Engineer: This site poses a mixed chemical problem. A greasy patch of tryptophan, phenylalanine and methionine lies beside glutamates, an asparagine and arginines, so a binder must bury hydrophobic surface without stranding charge. The target is a chalcone isomerase domain-containing protein from a Gammaproteobacteria bacterium, and the binder is a nanobody. Each chain is numbered sequentially from its first residue.
Target sequence: MRALCGALLLVLSNLASADLTQAGAGTARWGMFKVYDAQFFTEANISLEQALSEQTPARLELCYVRSLSVENFIEGALRALPKRLTIDLQHAVDRLHVAYQPVRQGDCYHLDYKPEQGTALILNGKTLVHIDTPGFKALYFGIWLGDQPLSAVLKRNLSAGLKP
Starting nanobody: QVQLVESGGGLVQAGGSLRLSCAASGYTESITILGWFRQAPGKEREGVAAMSWRGSSALYADSVKGRFTISRDKGKNTVYLQMDSLKPEDTATYYCAASEYEGGYGEYTQWGQGTQVTVSS

Co-folded model of the target and the binder:
């Protein structure tokens, strides 16, 4: 029956279309220097508020065009994070920051969030740490996409494909 | 509300050294990154070095890595560019500039008037 073959094809097509969609891409700078190219992935046809919720998978991919030290990462992140955090969120941030390793040109970090599993920090395909603290996704993705981002231009570019 | 004044430019022979200063005044609490730029006649302005105002990070253009050092005295509002092993290609007007944007990502909004560096062969 053509209907059974059609239903099977639709199921396979729907499973394939459930992959994350690139919401935007941009280049990050520090001072006058290019530092990395970034890409943001999440569900299609959602707002930024929805993309930052804990019900929504999201991935931020950062591919570096120059070498950076761990101190460079931590300094940048701390500037964009709130000055005061709950004790649980501060511990989560500390765990992630201890896991950072220095990068060279061509190295890529991923920040990969899955609902009910939490956030993984991944370097060149290797998971360095996994954080499942409630509120951490919105906090840490907020460095790029929050109300006080590292760069308003980068935030706009990373979220350009999201709904208003 | 931030003012920047460069000094220390001059004429120097190739292989020599020069130290530029950038004195910041006014509301310097707003500064996040201070950088050095240069512009040779007939060329576009290019970035040379940048450093955190309050942190320890510094980055350099590839053309000056290992020869130039950006630094700041603790507790002072003066940033330096130590330029060693100078080449004729380093001849330019040098500008300091400050970024006031959070995270140090963004446009430089305050600029000095420039100081001339001439490197003779």
């Amino acid at each position: 029956m053509r209907a059974l073959c059609g239903a099977l094809l639709l199921v396979l097509s729907n499973l394939a279309s459930a992959d994350l969609t690139q919401a935007g891409a941009g280049t990050a700078r520090w001072g006058m220097f290019k530092v990395y190219d970034a890409q943001f992935f999440t569900e299609a046809n959602i707002s930024l508020e929805q993309a930052l919720s804990e019900q929504t998978p999201a991935r931020l991919e950062l591919c570096y065009v120059r070498s950076l030290s761990v101190e460079n990462f931590i300094e940048g992140a701390l500037r964009a994070l709130p000055k005061r955090l709950t004790i649980d969120l501060q511990h989560a941030v500390d765990r992630l920051h201890v896991a950072y390793q220095p990068v060279r040109q061509g190295d890529c970090y991923h920040l990969d969030y899955k609902p009910e599993q939490g956030t993984a920090l991944i370097l060149n395909g290797k998971t360095l740490v996994h954080i499942d603290t409630p509120g951490f996704k919105a906090l840490y993705f907020g460095i790029w996409l929050g109300d006080q981002p590292l760069s308003a231009v980068l935030k706009r570019n990373l979220s350009a494909g999201l709904k208003p | 509300q931030v003012q920047l004044v460069e000094s220390g430019g001059g004429l120097v022979q190739a292989g020599g050294s020069l130290r530029l200063s950038c004195a910041a005044s006014g509301y310097t609490e707003s500064i996040t990154i201070l950088g050095w730029f240069r512009q040779a006649p007939g060329k576009e302005r290019e970035g040379v070095a940048a450093m955190s105002w309050r942190g320890s990070s510094a980055l350099y253009a590839d053309s000056v890595k290992g020869r130039f050092t950006i630094s700041r005295d603790k507790g002072k509002n003066t940033v330096y560019l130590q330029m060693d092993s100078l080449k004729p290609e380093d001849t330019a007007t040098y500008y300091c500039a400050a970024s006031e944007y959070e995270g140090g990502y963004g446009e430089y909004t305050q600029w000095g008037q420039g100081t001339q560096v001439t490197v003779s062969s």

Analyst: Everything here is computed, not measured: structures are predicted, and effects are judged from the modelled interface. At the start, the binder's Ile33 (CDR1) and Leu59 (CDR2) pack on target Trp30, and Phe37 and Tyr108 (CDR3) on Met32. Ser52 and Ser57, both CDR2, hydrogen-bond to Glu75, and Ser57 also reaches Asn72. Glu102, in CDR3, lies against Arg79. This design is the first baseline.

Engineer: Round one makes Ser56Asp in CDR2, with Gly106Ala and Tyr108His in CDR3. What happens?

Analyst: Together they are predicted to diminish binding greatly, so the baseline stays. Tyr108 packed on Gly31 and Met32; His108 holds no steady contact, nor do Asp56 and Ala106, whose predecessors made only light ones. The pose shifts, and the hydrogen bonds from Ser52 to Glu75 and Ser57 to Asn72 disappear. Histidine is smaller and more polar than tyrosine, which probably suits Met32 less well.

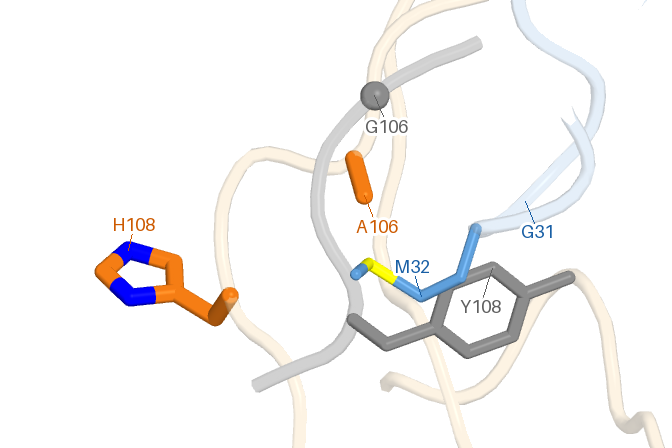
Tyr108His and Gly106Ala near target Gly31 and Met32, with the old side chains gray, the new ones orange and the target blue. Throughout, dashed lines are the polar contacts of just the one model drawn; the text counts only contacts that most of the models share.

Engineer: Round two pairs Ser52Leu in CDR2 with Tyr105Gln in CDR3. Does the baseline change?

Analyst: No, the pair scores far below it. Ser52 hydrogen-bonded to Glu75, while Tyr105 lightly touched Ala28, Arg29 and Ser151. The model gives no trustworthy placement for the variant, so its new contacts can't be read. One likely factor is that leucine cannot hydrogen-bond to Glu75 through its side chain.

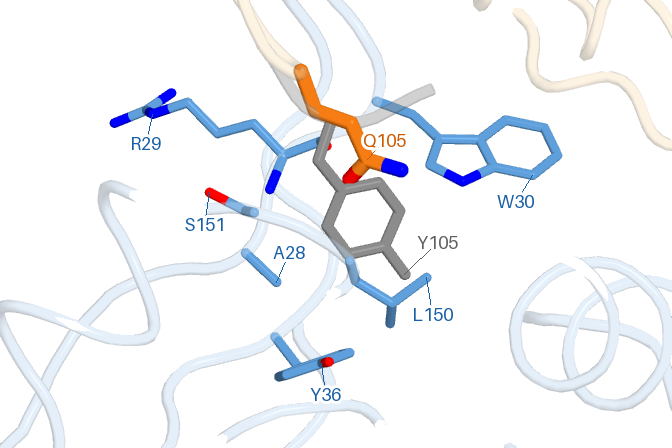
Tyr105Gln, with target Ala28, Arg29, Trp30, Tyr36, Leu150 and Ser151.

Engineer: Round three combines Gly55Arg and Leu59Ser, both in CDR2, with Tyr105Val in CDR3.

Analyst: The predicted effect is strongly negative, and the baseline holds. Leu59 packed on Trp30 and Phe33, whereas Gly55 and Tyr105 touched the target only lightly. Again the predicted placement is too uncertain to interpret. Serine is small and polar, so it would probably fill that greasy spot poorly.

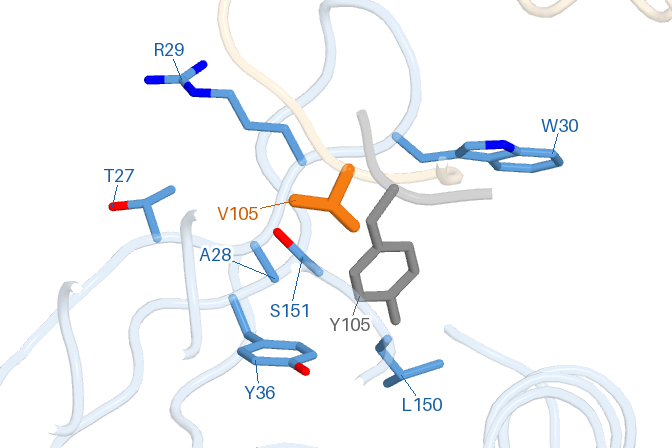
Tyr105Val, with target Thr27, Ala28, Arg29, Trp30, Tyr36, Leu150 and Ser151.

Engineer: Round four changes two CDR3 positions, Gly103Glu and Tyr108Arg. Could the added charges help?

Analyst: They are predicted to be very harmful as a pair, so neither is kept. Gly103 had brushed Trp30 and Leu150, and Tyr108 packed on Gly31 and Met32; neither replacement holds a steady contact. The pose moves, costing Ser52 its bond to Glu75 and Ser57 its bond to Asn72. A charged arginine is probably a poor substitute for an aromatic ring beside Met32.

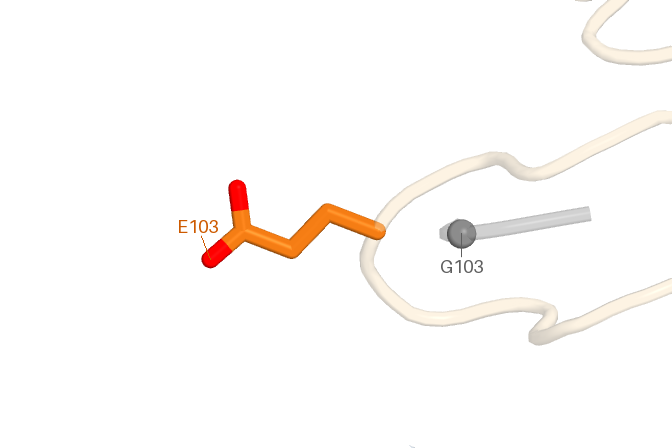
Gly103Glu, with the old binder laid onto the new pose and no target residue close enough to be drawn.

Engineer: Round five brings Gly35Tyr in CDR1, Ser57Phe in CDR2 and Glu102Asp in CDR3.

Analyst: This trio is predicted to weaken binding, and the baseline remains. Tyr35 gains packing on Gly31 and Met32, and Phe57 packs on Trp30, Leu68 and Asn72. But the hydrogen bonds from position 57 to Asn72 and Glu75 are gone, as is Ser52's to Glu75, and Asp102 no longer reaches Arg79. Phenylalanine has no hydroxyl to replace serine's, a plausible part of the loss.

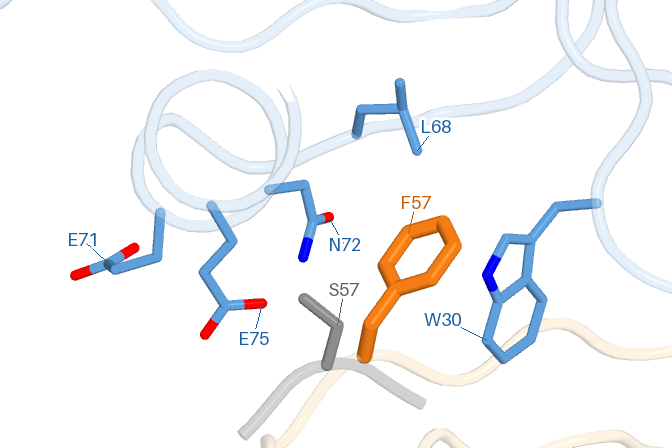
Ser57Phe, with target Trp30, Leu68, Glu71, Asn72 and Glu75.

Engineer: Round six tries Ile33Asn in CDR1 with Ser52Glu and Leu59Tyr in CDR2. Is that better?

Analyst: It scores far below the baseline, which stands. Ile33 packed on Trp30 and Gly31, Leu59 on Trp30 and Phe33, and Ser52 bonded to Glu75. No reliable pose emerges to show what replaces those contacts. Glu52 would put a negative charge where the partner is Glu75, so repulsion is a reasonable suspicion.

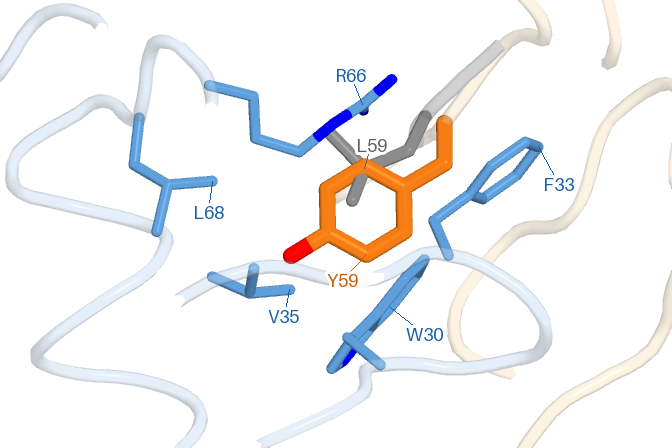
Leu59Tyr laid onto the earlier pose, with target Trp30, Phe33, Val35, Arg66 and Leu68.

Engineer: Round seven sets Ser57Tyr in CDR2 beside Glu102Tyr and Tyr105Val in CDR3. What does the extra aromatic surface do?

Analyst: The combination is predicted to diminish binding greatly, despite some fuller contacts, and is dropped. Tyr57 packs on Trp30, Leu68 and Asn72, and its side chain bonds to the backbone of Ser67, but the old bonds to Asn72 and Glu75 vanish. Tyr102 packs on Trp30, Gly76 and Arg79, where Glu102 met only Arg79; Val105 still makes just light contact. Tyrosine may simply be too large to keep serine's bonds.

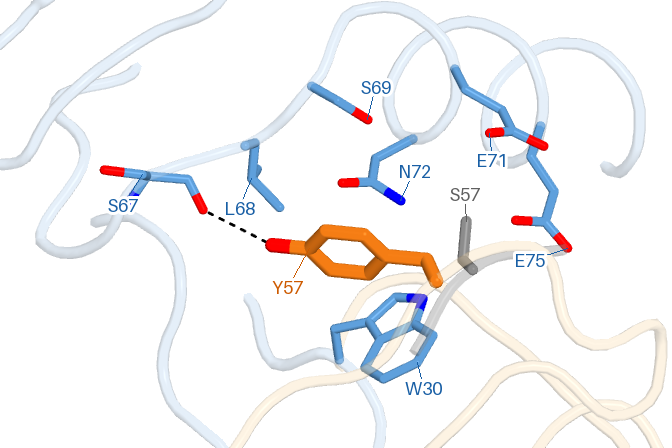
Ser57Tyr, with target Trp30, Ser67, Leu68, Ser69, Glu71, Asn72 and Glu75.

Engineer: Round eight pairs Ser57Thr in CDR2 with Gly103His in CDR3.

Analyst: The pair is predicted to strengthen binding, so Thr57 and His103 enter the baseline. Thr57 keeps serine's whole set of contacts: packing on Trp30 and hydrogen bonds to Asn72 and Glu75, including one from its backbone to Glu75. Threonine retains the hydroxyl, which probably explains why those bonds survive. His103 has no steady contact, so the listed contacts don't explain the gain or say which edit earns it.

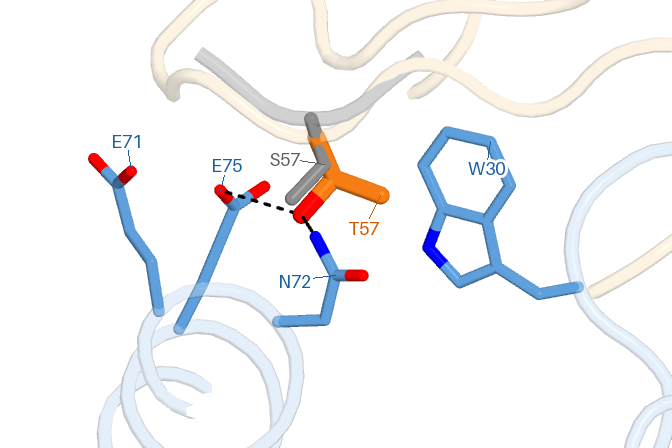
Ser57Thr, with target Trp30, Glu71, Asn72 and Glu75.

Engineer: Round nine, on that new baseline, makes two CDR2 edits, Ser52Gly and Ser56Ala.

Analyst: Their predicted effect is strongly negative, and both are discarded. Gly52 loses the bond to Glu75 and only grazes Trp30, as expected for a residue without a side chain. Ala56 keeps the backbone hydrogen bond to Glu75 that Ser56 makes in this baseline. Tyr105 gains a backbone-to-backbone bond with Gly31, but that does not rescue the design.

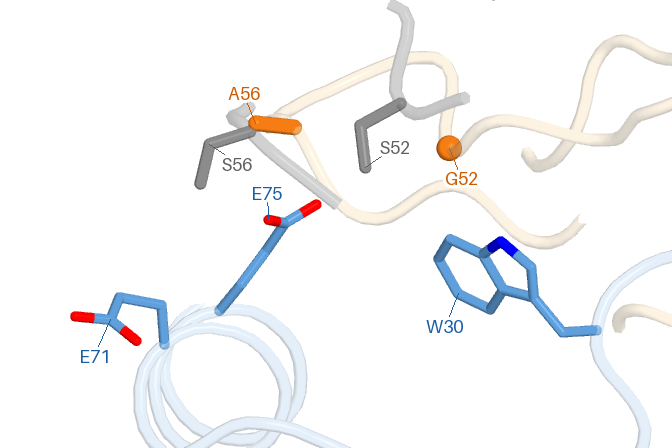
Ser56Ala and Ser52Gly, with target Trp30, Glu71 and Glu75.

Engineer: Round ten puts Ile33Phe in CDR1 and Tyr105Ser in CDR3. Which way does it go?

Analyst: It scores below the baseline, so Ile33 and Tyr105 stay. Phe33 still packs on Trp30 and Gly31. In the current baseline Tyr105 packs on Arg29 and Ser151, but Ser105 only skims them, probably because it is so much smaller. Thr57 also trades its packing on Trp30 for Glu71 and Glu75.

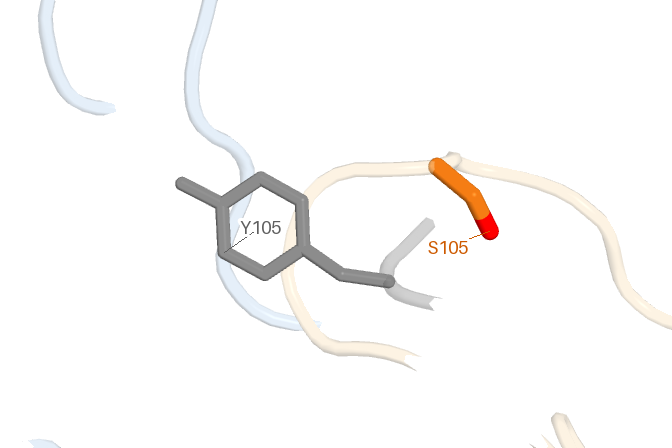
Tyr105Ser, with the old binder laid onto the new pose and no target residue close enough to be drawn.

Engineer: Round eleven adds Met51Phe and Ser52His in CDR2, plus Gly106Phe in CDR3.

Analyst: The trio is predicted to be very harmful, and the baseline is unchanged. Ser52 supplied a hydrogen bond to Glu75, while Met51 and Gly106 lightly met Trp30 and Gly31. The new interface isn't predicted with confidence, so the contacts can't explain the result. Crowding is possible, since all three side chains grow.

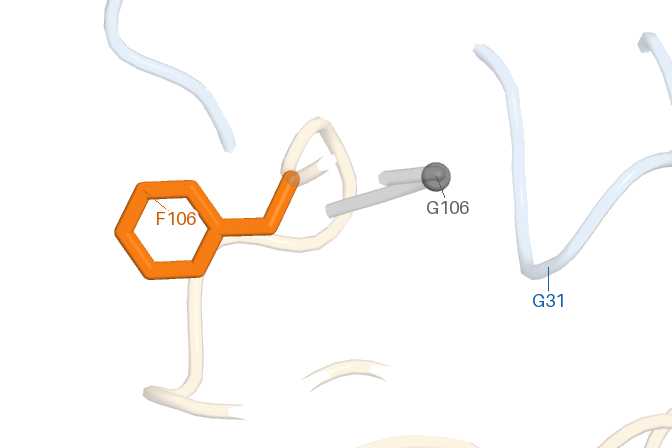
Gly106Phe laid onto the earlier pose, with target Gly31.

Engineer: Round twelve combines Ser56Gln and Thr57Leu in CDR2 with Tyr105Phe in CDR3.

Analyst: Together they are predicted to weaken binding, and none is carried forward. Gln56 keeps its backbone bond to Glu75 and adds packing there, and Phe105 extends its packing to Trp30 and Leu150. Leu57, however, keeps only Trp30 and loses every hydrogen bond to Asn72 and Glu75. Its side chain has no polar group, so it probably can't satisfy that edge of the site.

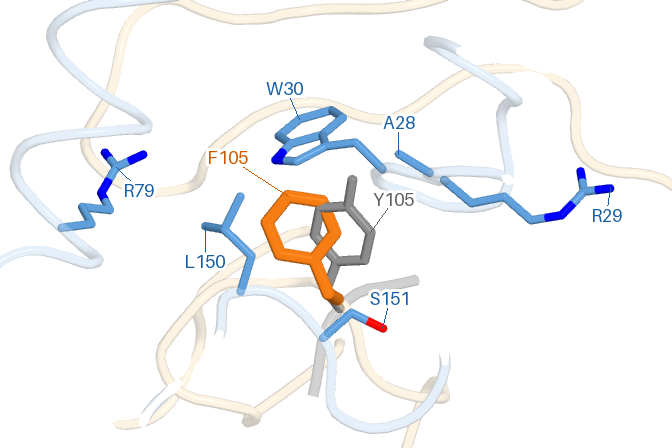
Tyr105Phe, with target Ala28, Arg29, Trp30, Arg79, Leu150 and Ser151.

Engineer: Round thirteen makes Thr32Tyr in CDR1, with Glu102Lys and Tyr108Phe in CDR3.

Analyst: This set is predicted to boost binding, and all three edits join the baseline. Tyr32 packs on and hydrogen-bonds to Arg79, where Thr32 had no steady contact. Phe108 keeps the packing on Gly31 and Met32, which suggests that the ring matters more than tyrosine's hydroxyl. Position 102 has no steady contact before or after. The gain belongs to the set, not to any one edit.

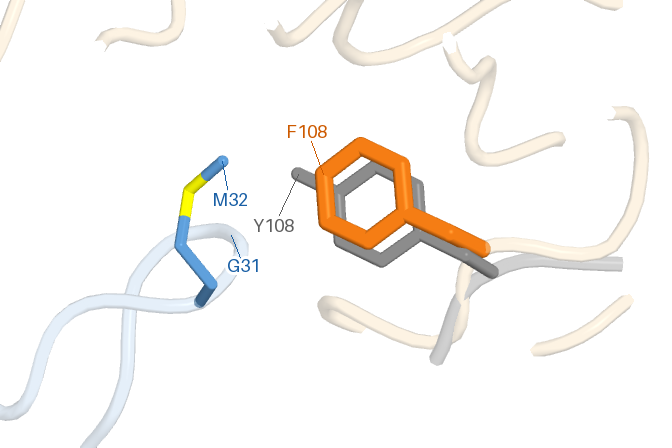
Tyr108Phe, with target Gly31 and Met32.

Engineer: Round fourteen uses Ser56Ile in CDR2, and Tyr101Asp and Gly104Asp in CDR3.

Analyst: The trio scores above the baseline and is kept whole. Ile56 holds the backbone bond to Glu75 and now packs on Glu71, perhaps because it is bulkier than serine. Neither aspartate makes steady contact. His103, already present, now packs on Gln148 and hydrogen-bonds to it and to the backbone of Pro149. Tyr32 loses its contacts with Arg79, so those aren't essential to this improvement. No single edit can claim the credit.

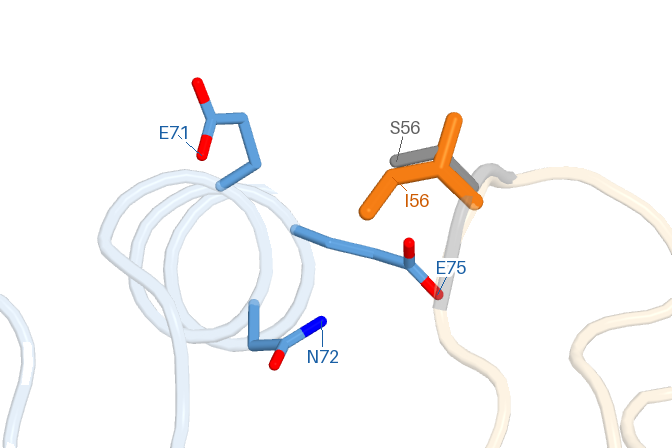
Ser56Ile, with target Glu71, Asn72 and Glu75.

Engineer: Round fifteen tests Ala50Thr and Gly55Val in CDR2 with Tyr105Phe in CDR3.

Analyst: Binding is predicted to diminish greatly, so the baseline stands. Thr50 packs on Trp30 and Phe33 as well as Met32, and Val55 packs on Glu75. Against that, Ile56 loses its contacts with Glu71 and Glu75, and Thr57 its bond to Asn72. In this baseline Tyr105 packs on Trp30 and Arg79, and hydrogen-bonds to Arg79 and, through its backbone, to Gly31. Phe105 keeps only the packing; lacking a hydroxyl, it can't replace the side-chain bond.

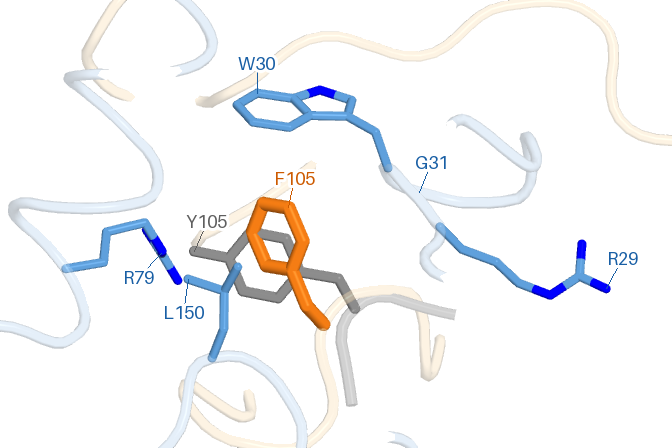
Tyr105Phe, with target Arg29, Trp30, Gly31, Arg79 and Leu150.

Engineer: Round sixteen pairs Gly35Ile in CDR1 with Gly106Ser in CDR3. Do they help?

Analyst: No, the predicted effect is strongly negative, and both are rejected. Ile35 lightly touches Gly31, Met32 and Phe33, where Gly35 touched only Met32, and Ser106 still just brushes Gly31. Ala50 moves its packing from Met32 to Trp30 and Phe33. These contacts don't account for so large a drop, though added bulk at position 35 may disturb the fit.

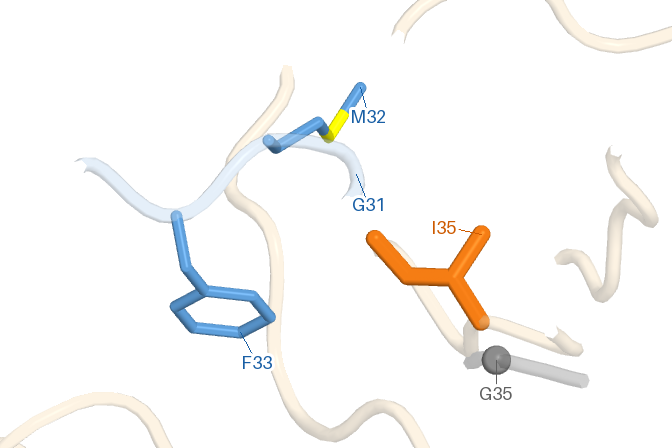
Gly35Ile, with target Gly31, Met32 and Phe33.

Engineer: Which design is best overall, and what does it carry?

Analyst: The baseline set in round fourteen, predicted to bind far better than the start. It carries Thr32Tyr, Ser56Ile, Ser57Thr, Tyr101Asp, Glu102Lys, Gly103His, Gly104Asp and Tyr108Phe.
Final nanobody: QVQLVESGGGLVQAGGSLRLSCAASGYTESIYILGWFRQAPGKEREGVAAMSWRGITALYADSVKGRFTISRDKGKNTVYLQMDSLKPEDTATYYCAASEDKHDYGEFTQWGQGTQVTVSS

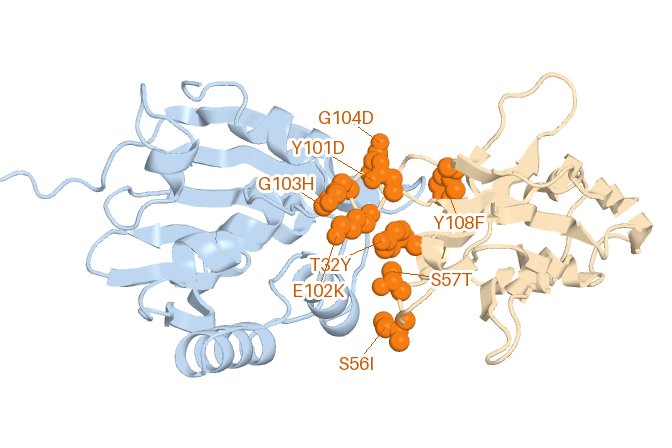
The whole final complex, with the target pale blue, the binder pale orange and the changed side chains as orange spheres.

Engineer: So what does this target want from a binder?

Analyst: The predictions favor a greasy core with small polar groups at its edge. Keep Ile33 and Leu59 against Trp30, and a large aromatic ring at 108 against Met32: phenylalanine serves, while histidine and arginine appear only in losing sets. Keep Ser52 for Glu75, since leucine, glutamate, glycine and histidine all sit in sets that fail. At 57, choose a small hydroxyl residue, ideally threonine, for Asn72 and Glu75; phenylalanine, tyrosine and leucine lose those bonds.

Tyr105 is worth keeping, as every set that replaces it scores lower, though always alongside other edits. Isoleucine at 56 and histidine at 103 look promising near Glu71 and Gln148, but neither is tested alone. The same doubt covers Tyr32, Lys102 and the aspartates at 101 and 104, which show no steady contact in the final model. Avoid adding side chains at glycines 35, 55 and 106, where every set that does so loses, and don't trade the bonds to Glu75 for extra packing.